# Mutations in an antibody Fv modelled against a Syntrophus protein

The target was a polymerase nucleotidyl transferase domain-containing protein from an unclassified Syntrophus.

Target sequence: MKDLATSKDISSRDRDILIKLKEIVRVIIPTATVLLYGSVARGTQDEESDYDVLILTDAPLSTKEEDAVTDAVYDLELEQGIVVSTLFYTKNFWAAPLAQVLPFHQRVREDGVVI

Starting Fv, numbered sequentially along each chain: VH: QVQLQESGAELVRPGASVKLSCKASGYTLSTLLQNWVKQRPGQGLEWIGNIIPPLGRINYNQKFKDKATLTVDKSSNTAYIQLSSPTSEDSAVYYCTRLRLFYIYWGQGTTLTVSA VL: DIQLTQSPALMSASPGEKVTMTCSASSSVDRLYWYQQKPRSSPKPWIYLASFLDSGVPARFSGSGSGTSYSLTISSMEAEDAATYYCQQQDKPPYTFGGGTKLELK

Computed backbone of the complex, before any changes:
């Protein structure tokens, strides 16, 4: 898993977008870890590719918290003309052995970018 | 463009509770944060606290926890700060700020003067 | 509380000079903002997230840094840049401000 600051596969435009996305999420959930995965993280995206984002939190989010993040992310989507797909998991679940054997978890560990 | 209109200047006697307002207009999307900031003459800026309007969550600077009460009226898109038992140390300009997307908007400030 | 120490507290620059001022945090921060304030005016957002210029900020301004050390740079001083500049961290409550750097035109 790579750090955004040192990733060479991500354009300066995408880097700026991802930094802003992290800020928007962390305003609502200050301790959140925000990970990019999928084609943008691998550098294989096309013009219509989503920004696939995994948000790891200390505690399960309430419906209000998820909605607040989703609404703020939607504002960013409108401003930037992009599509962002968000997934939420707790840090405890993500670290658990059951989660670590899932193919999705392995893909994020291999290709993911910590924003 | 977001505009923040703060209430007018106030002159109060010590101990007379005061409530300042900040009405937002000119936006069609949700606002993430509502803050209040204090600036005494010739001094720097102090963060008082904030409300996260979608959550109704309020965070206070411990220094102001017994002094300030922050509220929001969503129907009027107005934020309030109430100062209890004002003293001369509460004489300052009070700013409201709002974060929308990447932009931070500041009100014009409300001067509060607490008479001796 | 995270203390932000701005240096210098007061500085002067002639038109065309490069200006650099600093903001040092007592512990590591990620979310750092800069504000410009002129007399009798509210502070204006200037730089957010350490390095992004707010709308309408001249390109001669830049911000940099990470962790505990941040700076604001003016590549070539203009008369209109004379102001007080404040930094603020928004990582951990209370979201403290630095004491300010007053920049005067020489």
């Amino acid at each position: 898993m790579k750090d955004l600051a040192t990733s060479k596969d991500i354009s300066s435009r995408d880097r700026d977008i991802l930094i802003k996305l992290k800020e928007i999420v962390r305003v609502i959930i200050p301790t959140a870890t925000v990970l990019l995965y999928g084609s943008v993280a691998r550098g294989t995206q096309d013009e219509e590719s989503d920004y696939d984002v995994l948000i790891l939190t200390d505690a399960p989010l309430s419906t209000k918290e998820e909605d607040a993040v989703t609404d703020a992310v939607y504002d960013l989507e409108l401003e930037q003309g992009i599509v962002v797909s968000t997934l939420f998991y707790t840090k405890n679940f993500w670290a658990a052995p059951l989660a670590q054997v899932l193919p999705f978890h392995q893909r994020v560990r291999e290709d993911g970018v910590v924003i | 463009q977001v505009q923040l209109q703060e209430s007018g200047a106030e002159l109060v006697r010590p101990g007379a509770s005061v409530k300042l307002s900040c009405k937002a207009s000119g936006y069609t999307l949700s606002t993430l944060l509502q803050n209040w900031v204090k600036q005494r003459p010739g001094q720097g800026l102090e963060w008082i606290g904030n409300i996260i309007p979608p959550l109704g969550r309020i965070n206070y600077n411990q220094k102001f926890k017994d002094k300030a009460t922050l509220t929001v009226d969503k129907s009027s898109n107005t934020a309030y700060i109430q100062l209890s038992s004002p003293t001369s140390e509460d004489s300052a300009v009070y700013y409201c700020t709002r974060l929308r997307l990447f932009y931070i908007y500041w009100g014009q400030g409300t001067t509060l003067t607490v008479s001796a | 509380d995270i203390q932000l120490t701005q240096s210098p507290a007061l500085m002067s620059a002639s038109p065309g000079e490069k200006v650099t001022m600093t903001c040092s945090a007592s512990s590591s921060v990620d979310r750092l903002y800069w504000y410009q304030q002129k007399p009798r005016s509210s502070p204006k957002p200037w730089i957010y997230l350490a390095s992004f210029l707010d709308s309408g900020v001249p390109a001669r301004f830049s911000g940099s840094g990470s962790g505990t050390s941040y700076s604001l740079t003016i590549s070539s001083m203009e008369a209109e840049d004379a102001a007080t500049y404040y930094c603020q961290q928004q990582d951990k409550p209370p979201y403290t401000f630095g004491g300010g750097t007053k920049l005067e035109l020489k």

All structures and binding effects reported here were computed, and none was measured.

1. The first variant combined light-chain R31K and L49K. In the starting design, the initial reference, both residues lay against target E23, with R31 in CDR-L1 forming a salt bridge to it. Predicted binding suffered, and the pair was dropped. No reliable pose emerged. Lysine may have reproduced the arginine's geometry poorly or replaced the leucine's nonpolar surface poorly, but the effects could not be separated.

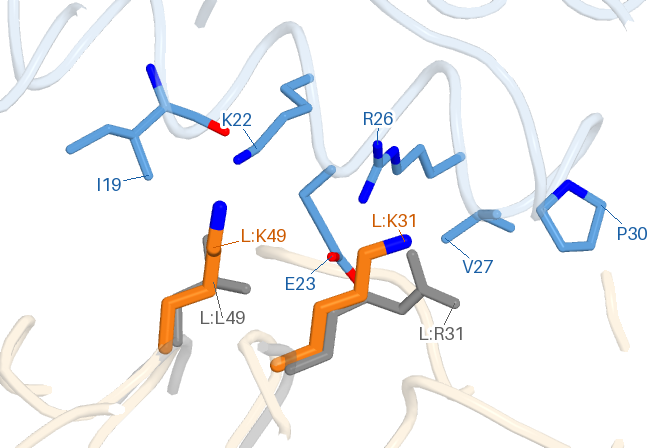
Light-chain R31K and L49K, laid onto the earlier pose near target E23 and R26, with old side chains gray, new ones orange and target residues blue. Only one of the repeated predictions is pictured each time, with dashes for its possible hydrogen bonds; the discussion ignores those that don't recur across predictions.

2. Heavy-chain L32I and L101H were introduced together. L32 in CDR-H1 touched target V27, I28 and A72, while L101 in CDR-H3 touched I24, D75, L76 and E79. With both in place, the modelled Fv engaged the target less well than the reference, which was kept. The pose was uncertain. A polar ring may have suited I24 and L76 poorly, although L32I could also have contributed.

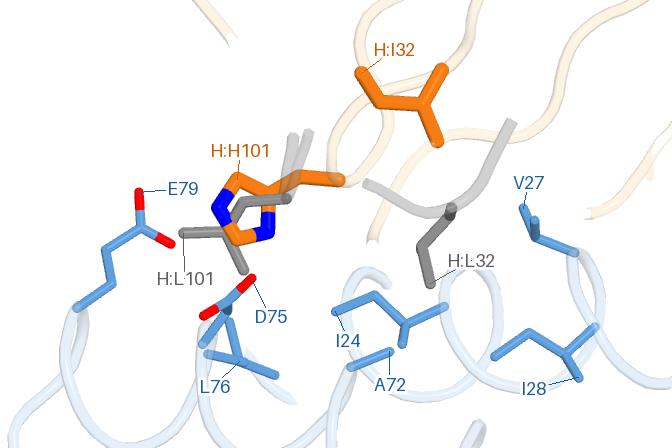
Heavy-chain L101H and L32I with target I24, V27, I28, A72 and L76.

3. Heavy-chain L101D altered the same leucine, against target I24, D75, L76 and E79, on its own. In silico it looked like a downgrade and was discarded. The complex could not be modelled with confidence. Aspartate probably removed hydrophobic packing while bringing negative charge toward two target carboxylates.

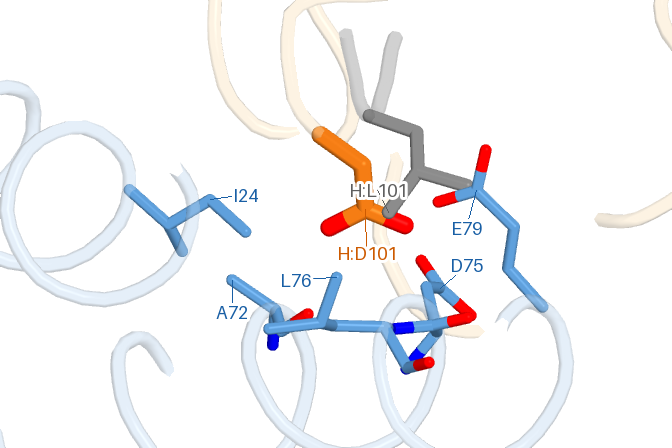
Heavy-chain L101D with target I24, D75, L76 and E79.

4. Heavy-chain L99K replaced a CDR-H3 leucine that rested on target V27. The mutation boosted predicted affinity, and the variant became the reference. K99 kept the V27 contact and added packing and a salt bridge with E23. Lysine likely suited this spot because its hydrocarbon stem could cover the valine while its amine reached the acid.

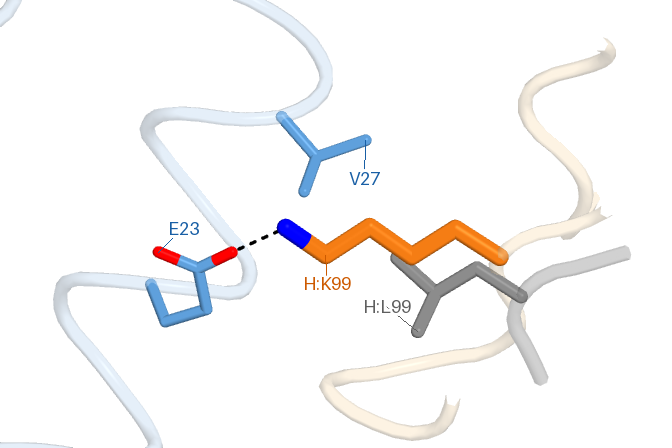
Heavy-chain L99K with target E23 and V27.

5. Heavy-chain F102Y added a hydroxyl to a CDR-H3 ring lying against target K20. Computed affinity improved, and the mutation was carried forward. Y102 preserved the packing and hydrogen-bonded to K20 and E79, and light-chain D91 gained a salt bridge with target R26. The hydroxyl, able to both donate and accept hydrogen bonds, plausibly explained the benefit.

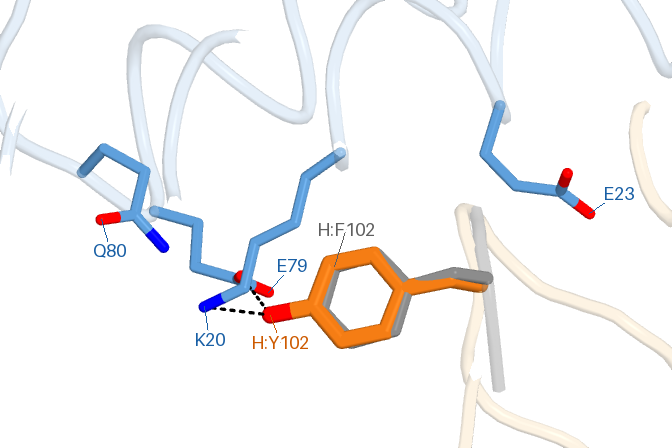
Heavy-chain F102Y with target K20, E23, E79 and Q80.

6. Heavy-chain L55Y changed a CDR-H2 leucine packed against target K64 and E65. The predicted result was a large loss, so the reference stood. No dependable pose was obtained. Leucine presumably fitted against the hydrocarbon portions of these charged residues in a way the larger, rigid tyrosine could not.

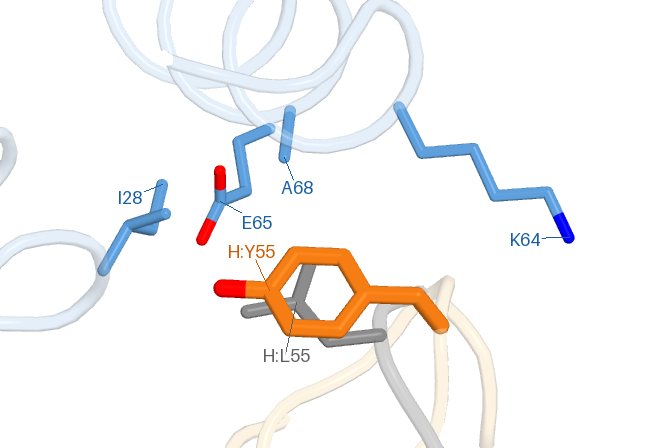
Heavy-chain L55Y with target I28, K64, E65 and A68.

7. Heavy-chain Y27K was paired with light-chain F52Y. Y27 hydrogen-bonded to target D75, and F52 in CDR-L2 covered D16, I19 and K20. Predicted binding was essentially unaffected, and neither mutation was adopted. Y52 gained a hydrogen bond to D16 but no longer packed against K20, K27 found no stable partner, and the salt bridge from light-chain D91 to target R26 disappeared. Gains and losses may have cancelled.

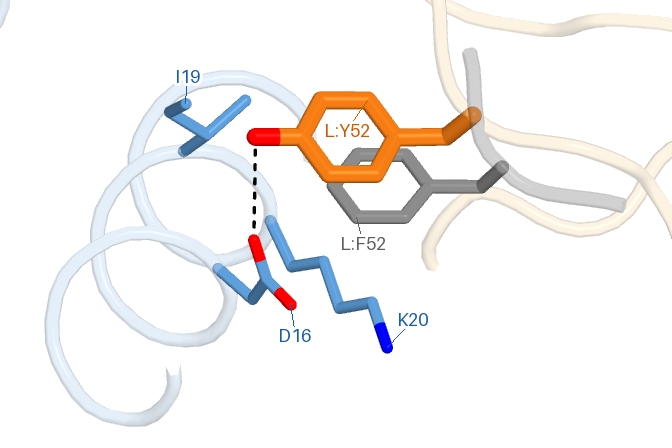
Light-chain F52Y with target D16, I19 and K20.

8. Heavy-chain Y103R replaced a CDR-H3 tyrosine that packed against target E79 and hydrogen-bonded to it. With arginine in place, the modelled Fv engaged the target about as well as the unchanged reference. R103 only grazed E79, despite their opposite charges. Heavy-chain Y102 picked up packing on E79, perhaps compensating, while L101 lost touch with target L76.

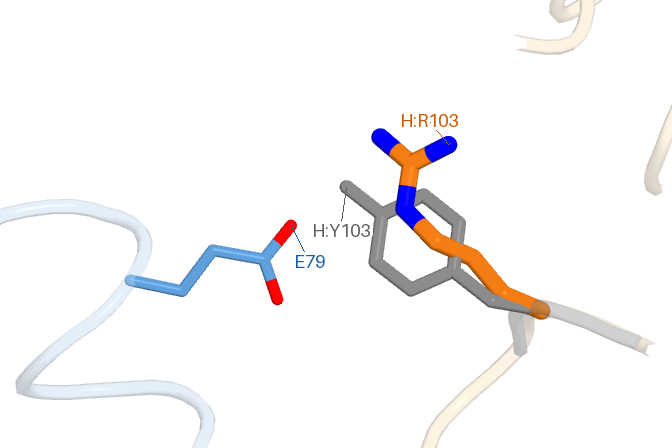
Heavy-chain Y103R with target E79.

9. Heavy-chain P54E altered a CDR-H2 proline in marginal contact with target K64 and A68. It looked like an upgrade in silico and entered the reference. E54 merely brushed K64, and heavy-chain L101 lost its packing on target L76, so the contacts did not explain the result. Longer-range attraction to K64 or a less constrained loop remained possibilities.

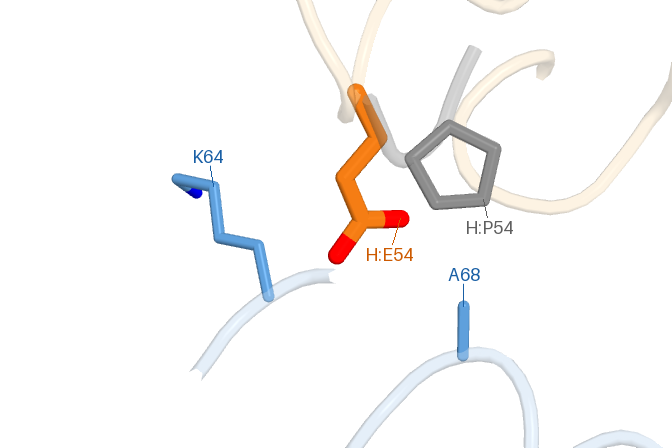
Heavy-chain P54E with target K64 and A68.

10. Heavy-chain Y103R was retested in the E54 background, where Y103 still packed against and hydrogen-bonded to target E79. The mutation left predicted affinity about the same and was not kept. R103 had no persistent contact. New packing by heavy-chain Y102 on target E79, heavy-chain L29 on D75 and light-chain R31 on E23 may have offset that loss.

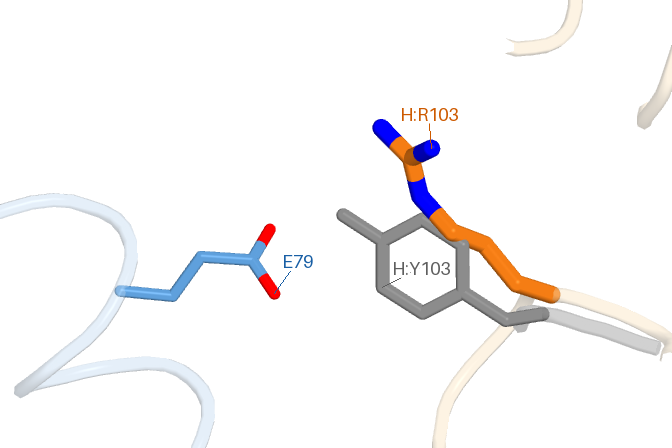
Heavy-chain Y103R with target E79.

11. Heavy-chain L55D put an acid in place of the leucine against target K64 and E65. Computed affinity worsened sharply, and the variant was set aside. D55 made no lasting contact, and heavy-chain R57 lost its hydrogen bond to the target I28 backbone. Together with L55Y, this suggested that a medium-sized aliphatic side chain helped seat CDR-H2. Repulsion from E65 may have added to the cost.

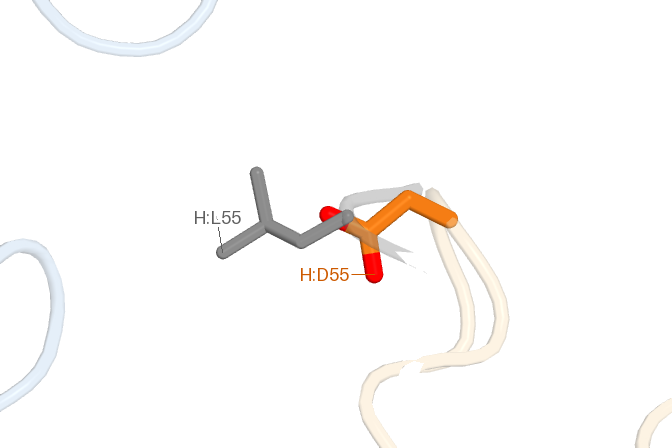
Heavy-chain L55D, with the old binder laid onto the new pose and no target residue close enough to draw.

12. Heavy-chain L32I was combined with Y103R. L32 by then had no stable target contact, whereas Y103 retained its packing and hydrogen bond with target E79. The prediction was neutral, and the reference was retained. Neither new residue engaged the target consistently, but heavy-chain T31 and Y102 gained packing on target A68 and E79, respectively, and light-chain R31 on E23. Tolerance of I32 pointed toward L101H as the liability in variant 2, although the backgrounds differed.

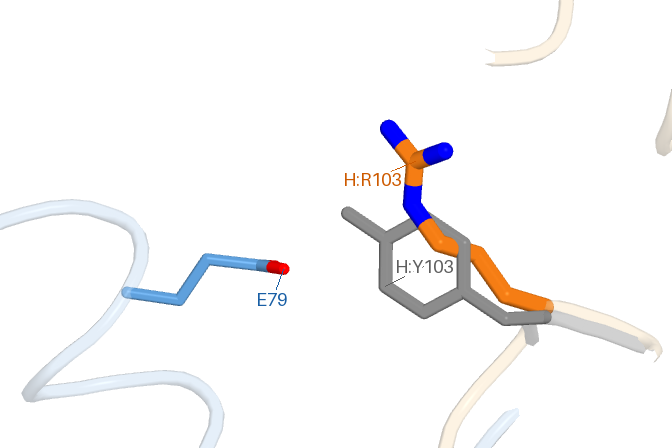
Heavy-chain Y103R with target E79.

13. Light-chain Y48E changed a framework tyrosine that lightly touched target K20. Predicted binding suffered, and the tyrosine was kept. E48 formed no salt bridge with K20 or any other steady contact. So small a contact change hardly explained the decline, though the ring may have supported neighbouring binder loops.

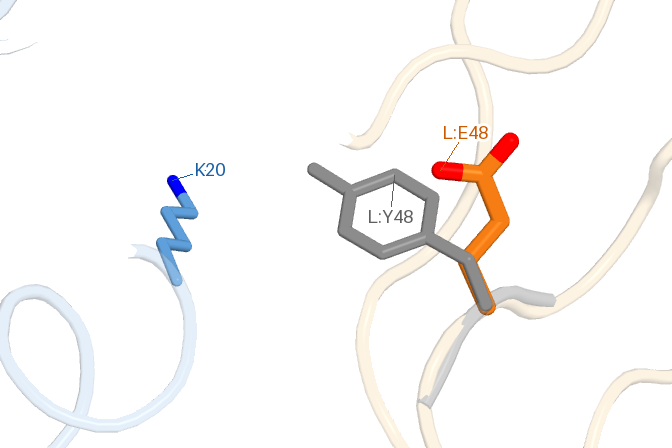
Light-chain Y48E with target K20.

14. Light-chain L49W enlarged a CDR-L2 leucine that sat against target I19 and E23. With tryptophan in place, the modelled Fv engaged the target far less well than the reference, which stayed. W49 touched I19, K22 and E23, but light-chain D30 lost its salt bridge with target K22, light-chain F52 its packing on K20, and heavy-chain K99 its packing on E23. Heavy-chain E54 met target A68 but also approached the like-charged D71. The bulky indole probably shifted the whole interface.

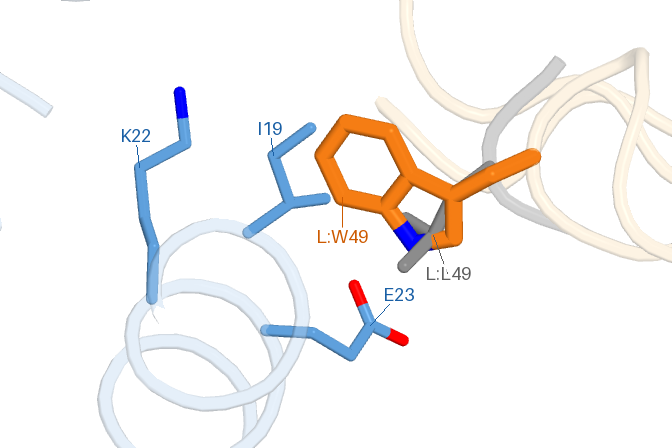
Light-chain L49W with target I19, K22 and E23.

15. Light-chain L49K was tested alone, again replacing the leucine against target I19 and E23. In silico it was a major downgrade and was rejected. The model gave no trustworthy pose, despite the prospect of pairing lysine with E23. With both charge and bulk disfavored, the site appeared to need a compact nonpolar residue. L49K could therefore have accounted for the decline in variant 1.

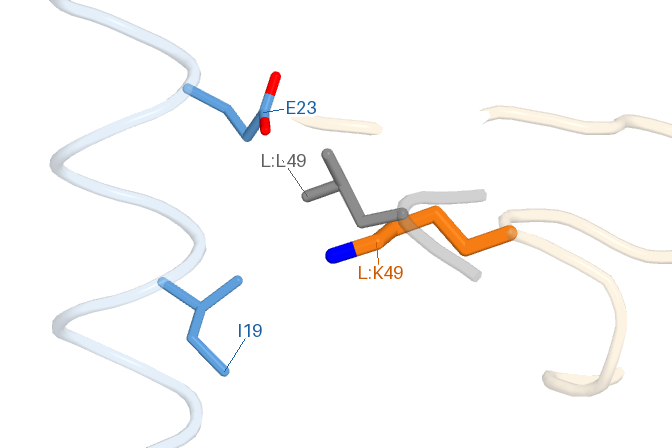
Light-chain L49K with target I19 and E23.

16. Heavy-chain L101Q placed an amide where leucine now touched target I24, A72 and D75. The mutation compromised predicted affinity and was not carried forward. Q101 kept the I24 contact and hydrogen-bonded to the A72 backbone. Heavy-chain Y102 and light-chain R31 gained packing on target I24 and E23, while heavy-chain Y103 lost packing on E79. As with aspartate and possibly histidine, polarity seemed costly here, even with a new hydrogen bond.

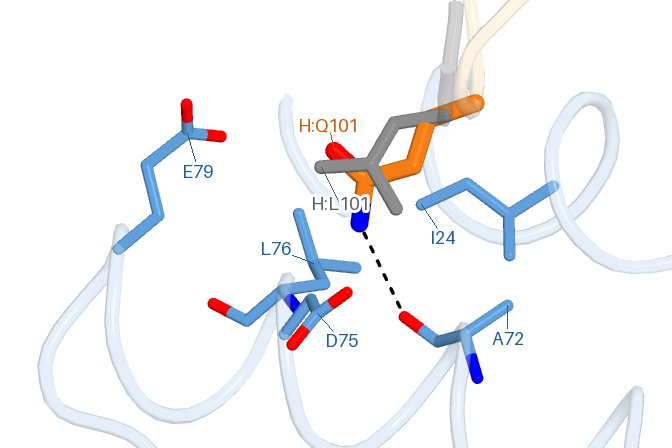
Heavy-chain L101Q with target I24, A72, D75 and L76.

17. Heavy-chain L29D in CDR-H1 was paired with light-chain K92S in CDR-L3. Neither original residue had a steady contact in the reference. Computed affinity improved, and both mutations were adopted. S92 made no stable contact, and D29 lay near the like-charged target D75, so neither offered a direct explanation. Heavy-chain Y102 gained a hydrogen bond to target Q80 and light-chain R31 packed against E23, suggesting an indirect effect attributable only to the pair.

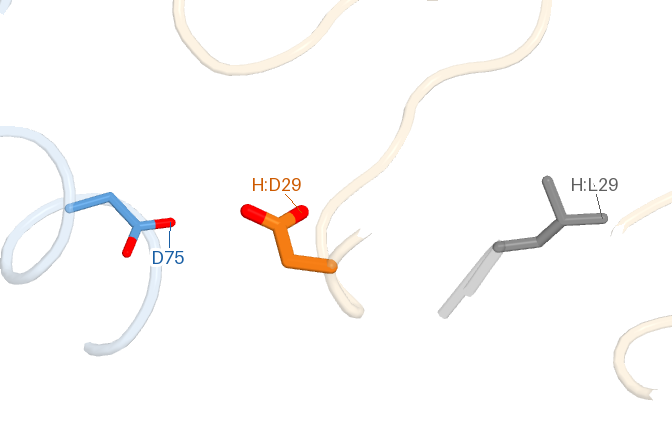
Heavy-chain L29D with target D75, the old binder laid onto the new pose.

18. Heavy-chain L101M was combined with light-chain D91N. L101 touched target I24, A72 and D75, and D91 in CDR-L3 formed a salt bridge with R26. The prediction was a gain, and the variant became the reference. M101 packed against I24, D75 and L76, while N91 only skimmed R26. Heavy-chain Y102 gained packing on target I24 and L76 but lost its Q80 hydrogen bond. Light-chain Y48 settled against target K20, and heavy-chain K99 lost packing on E23 while keeping its salt bridge. Flexible, nonpolar methionine may have improved the fit, but neither mutation was tested alone.

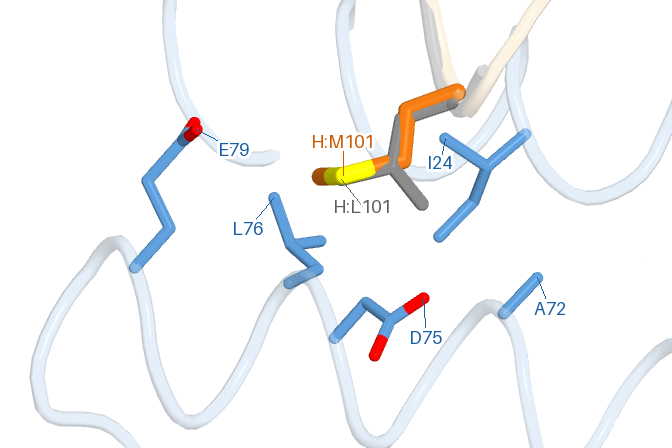
Heavy-chain L101M with target I24, A72, D75 and L76.

Variant 18 was the best design overall, with a confidently modelled interface and far better predicted binding than the start. It carried heavy-chain L29D, P54E, L99K, L101M and F102Y, and light-chain D91N and K92S.

Final sequence: VH: QVQLQESGAELVRPGASVKLSCKASGYTDSTLLQNWVKQRPGQGLEWIGNIIPELGRINYNQKFKDKATLTVDKSSNTAYIQLSSPTSEDSAVYYCTRKRMYYIYWGQGTTLTVSA VL: DIQLTQSPALMSASPGEKVTMTCSASSSVDRLYWYQQKPRSSPKPWIYLASFLDSGVPARFSGSGSGTSYSLTISSMEAEDAATYYCQQQNSPPYTFGGGTKLELK

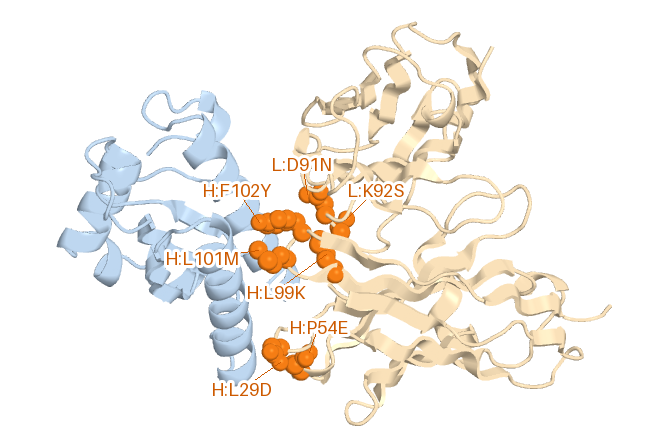
The final complex, with the target pale blue, the binder pale orange and side chains that differ from the start shown as orange spheres.

The predictions favored nonpolar packing on the target's helices, bordered by well-placed polar partners. On the heavy chain, this meant leucine or methionine at 101 against target I24 and L76, lysine at 99 spanning V27 and E23, tyrosine at 102 between K20 and E79, and leucine at 55 against K64 and E65. On the light chain, it meant leucine at 49 against target I19 and E23, and tyrosine at 48 beside K20. Heavy-chain E54 was also favored, for unclear reasons, while heavy-chain 103 accepted tyrosine or arginine.

The final model also used heavy-chain R57 with target E65 and the I28 backbone, and heavy-chain R100 with D75. Light-chain D30 paired with target K22 and R26, light-chain R31 and Y33 with E23, and light-chain F52 covered D16, I19 and K20. None of these binder residues was varied alone.

The predictions disfavored polar residues at heavy-chain 101, bulk or charge at heavy-chain 55 and light-chain 49, and an acid at light-chain 48. A nearby opposite charge on the target was not enough to justify a charged side chain, which worked most clearly when it also preserved the existing packing.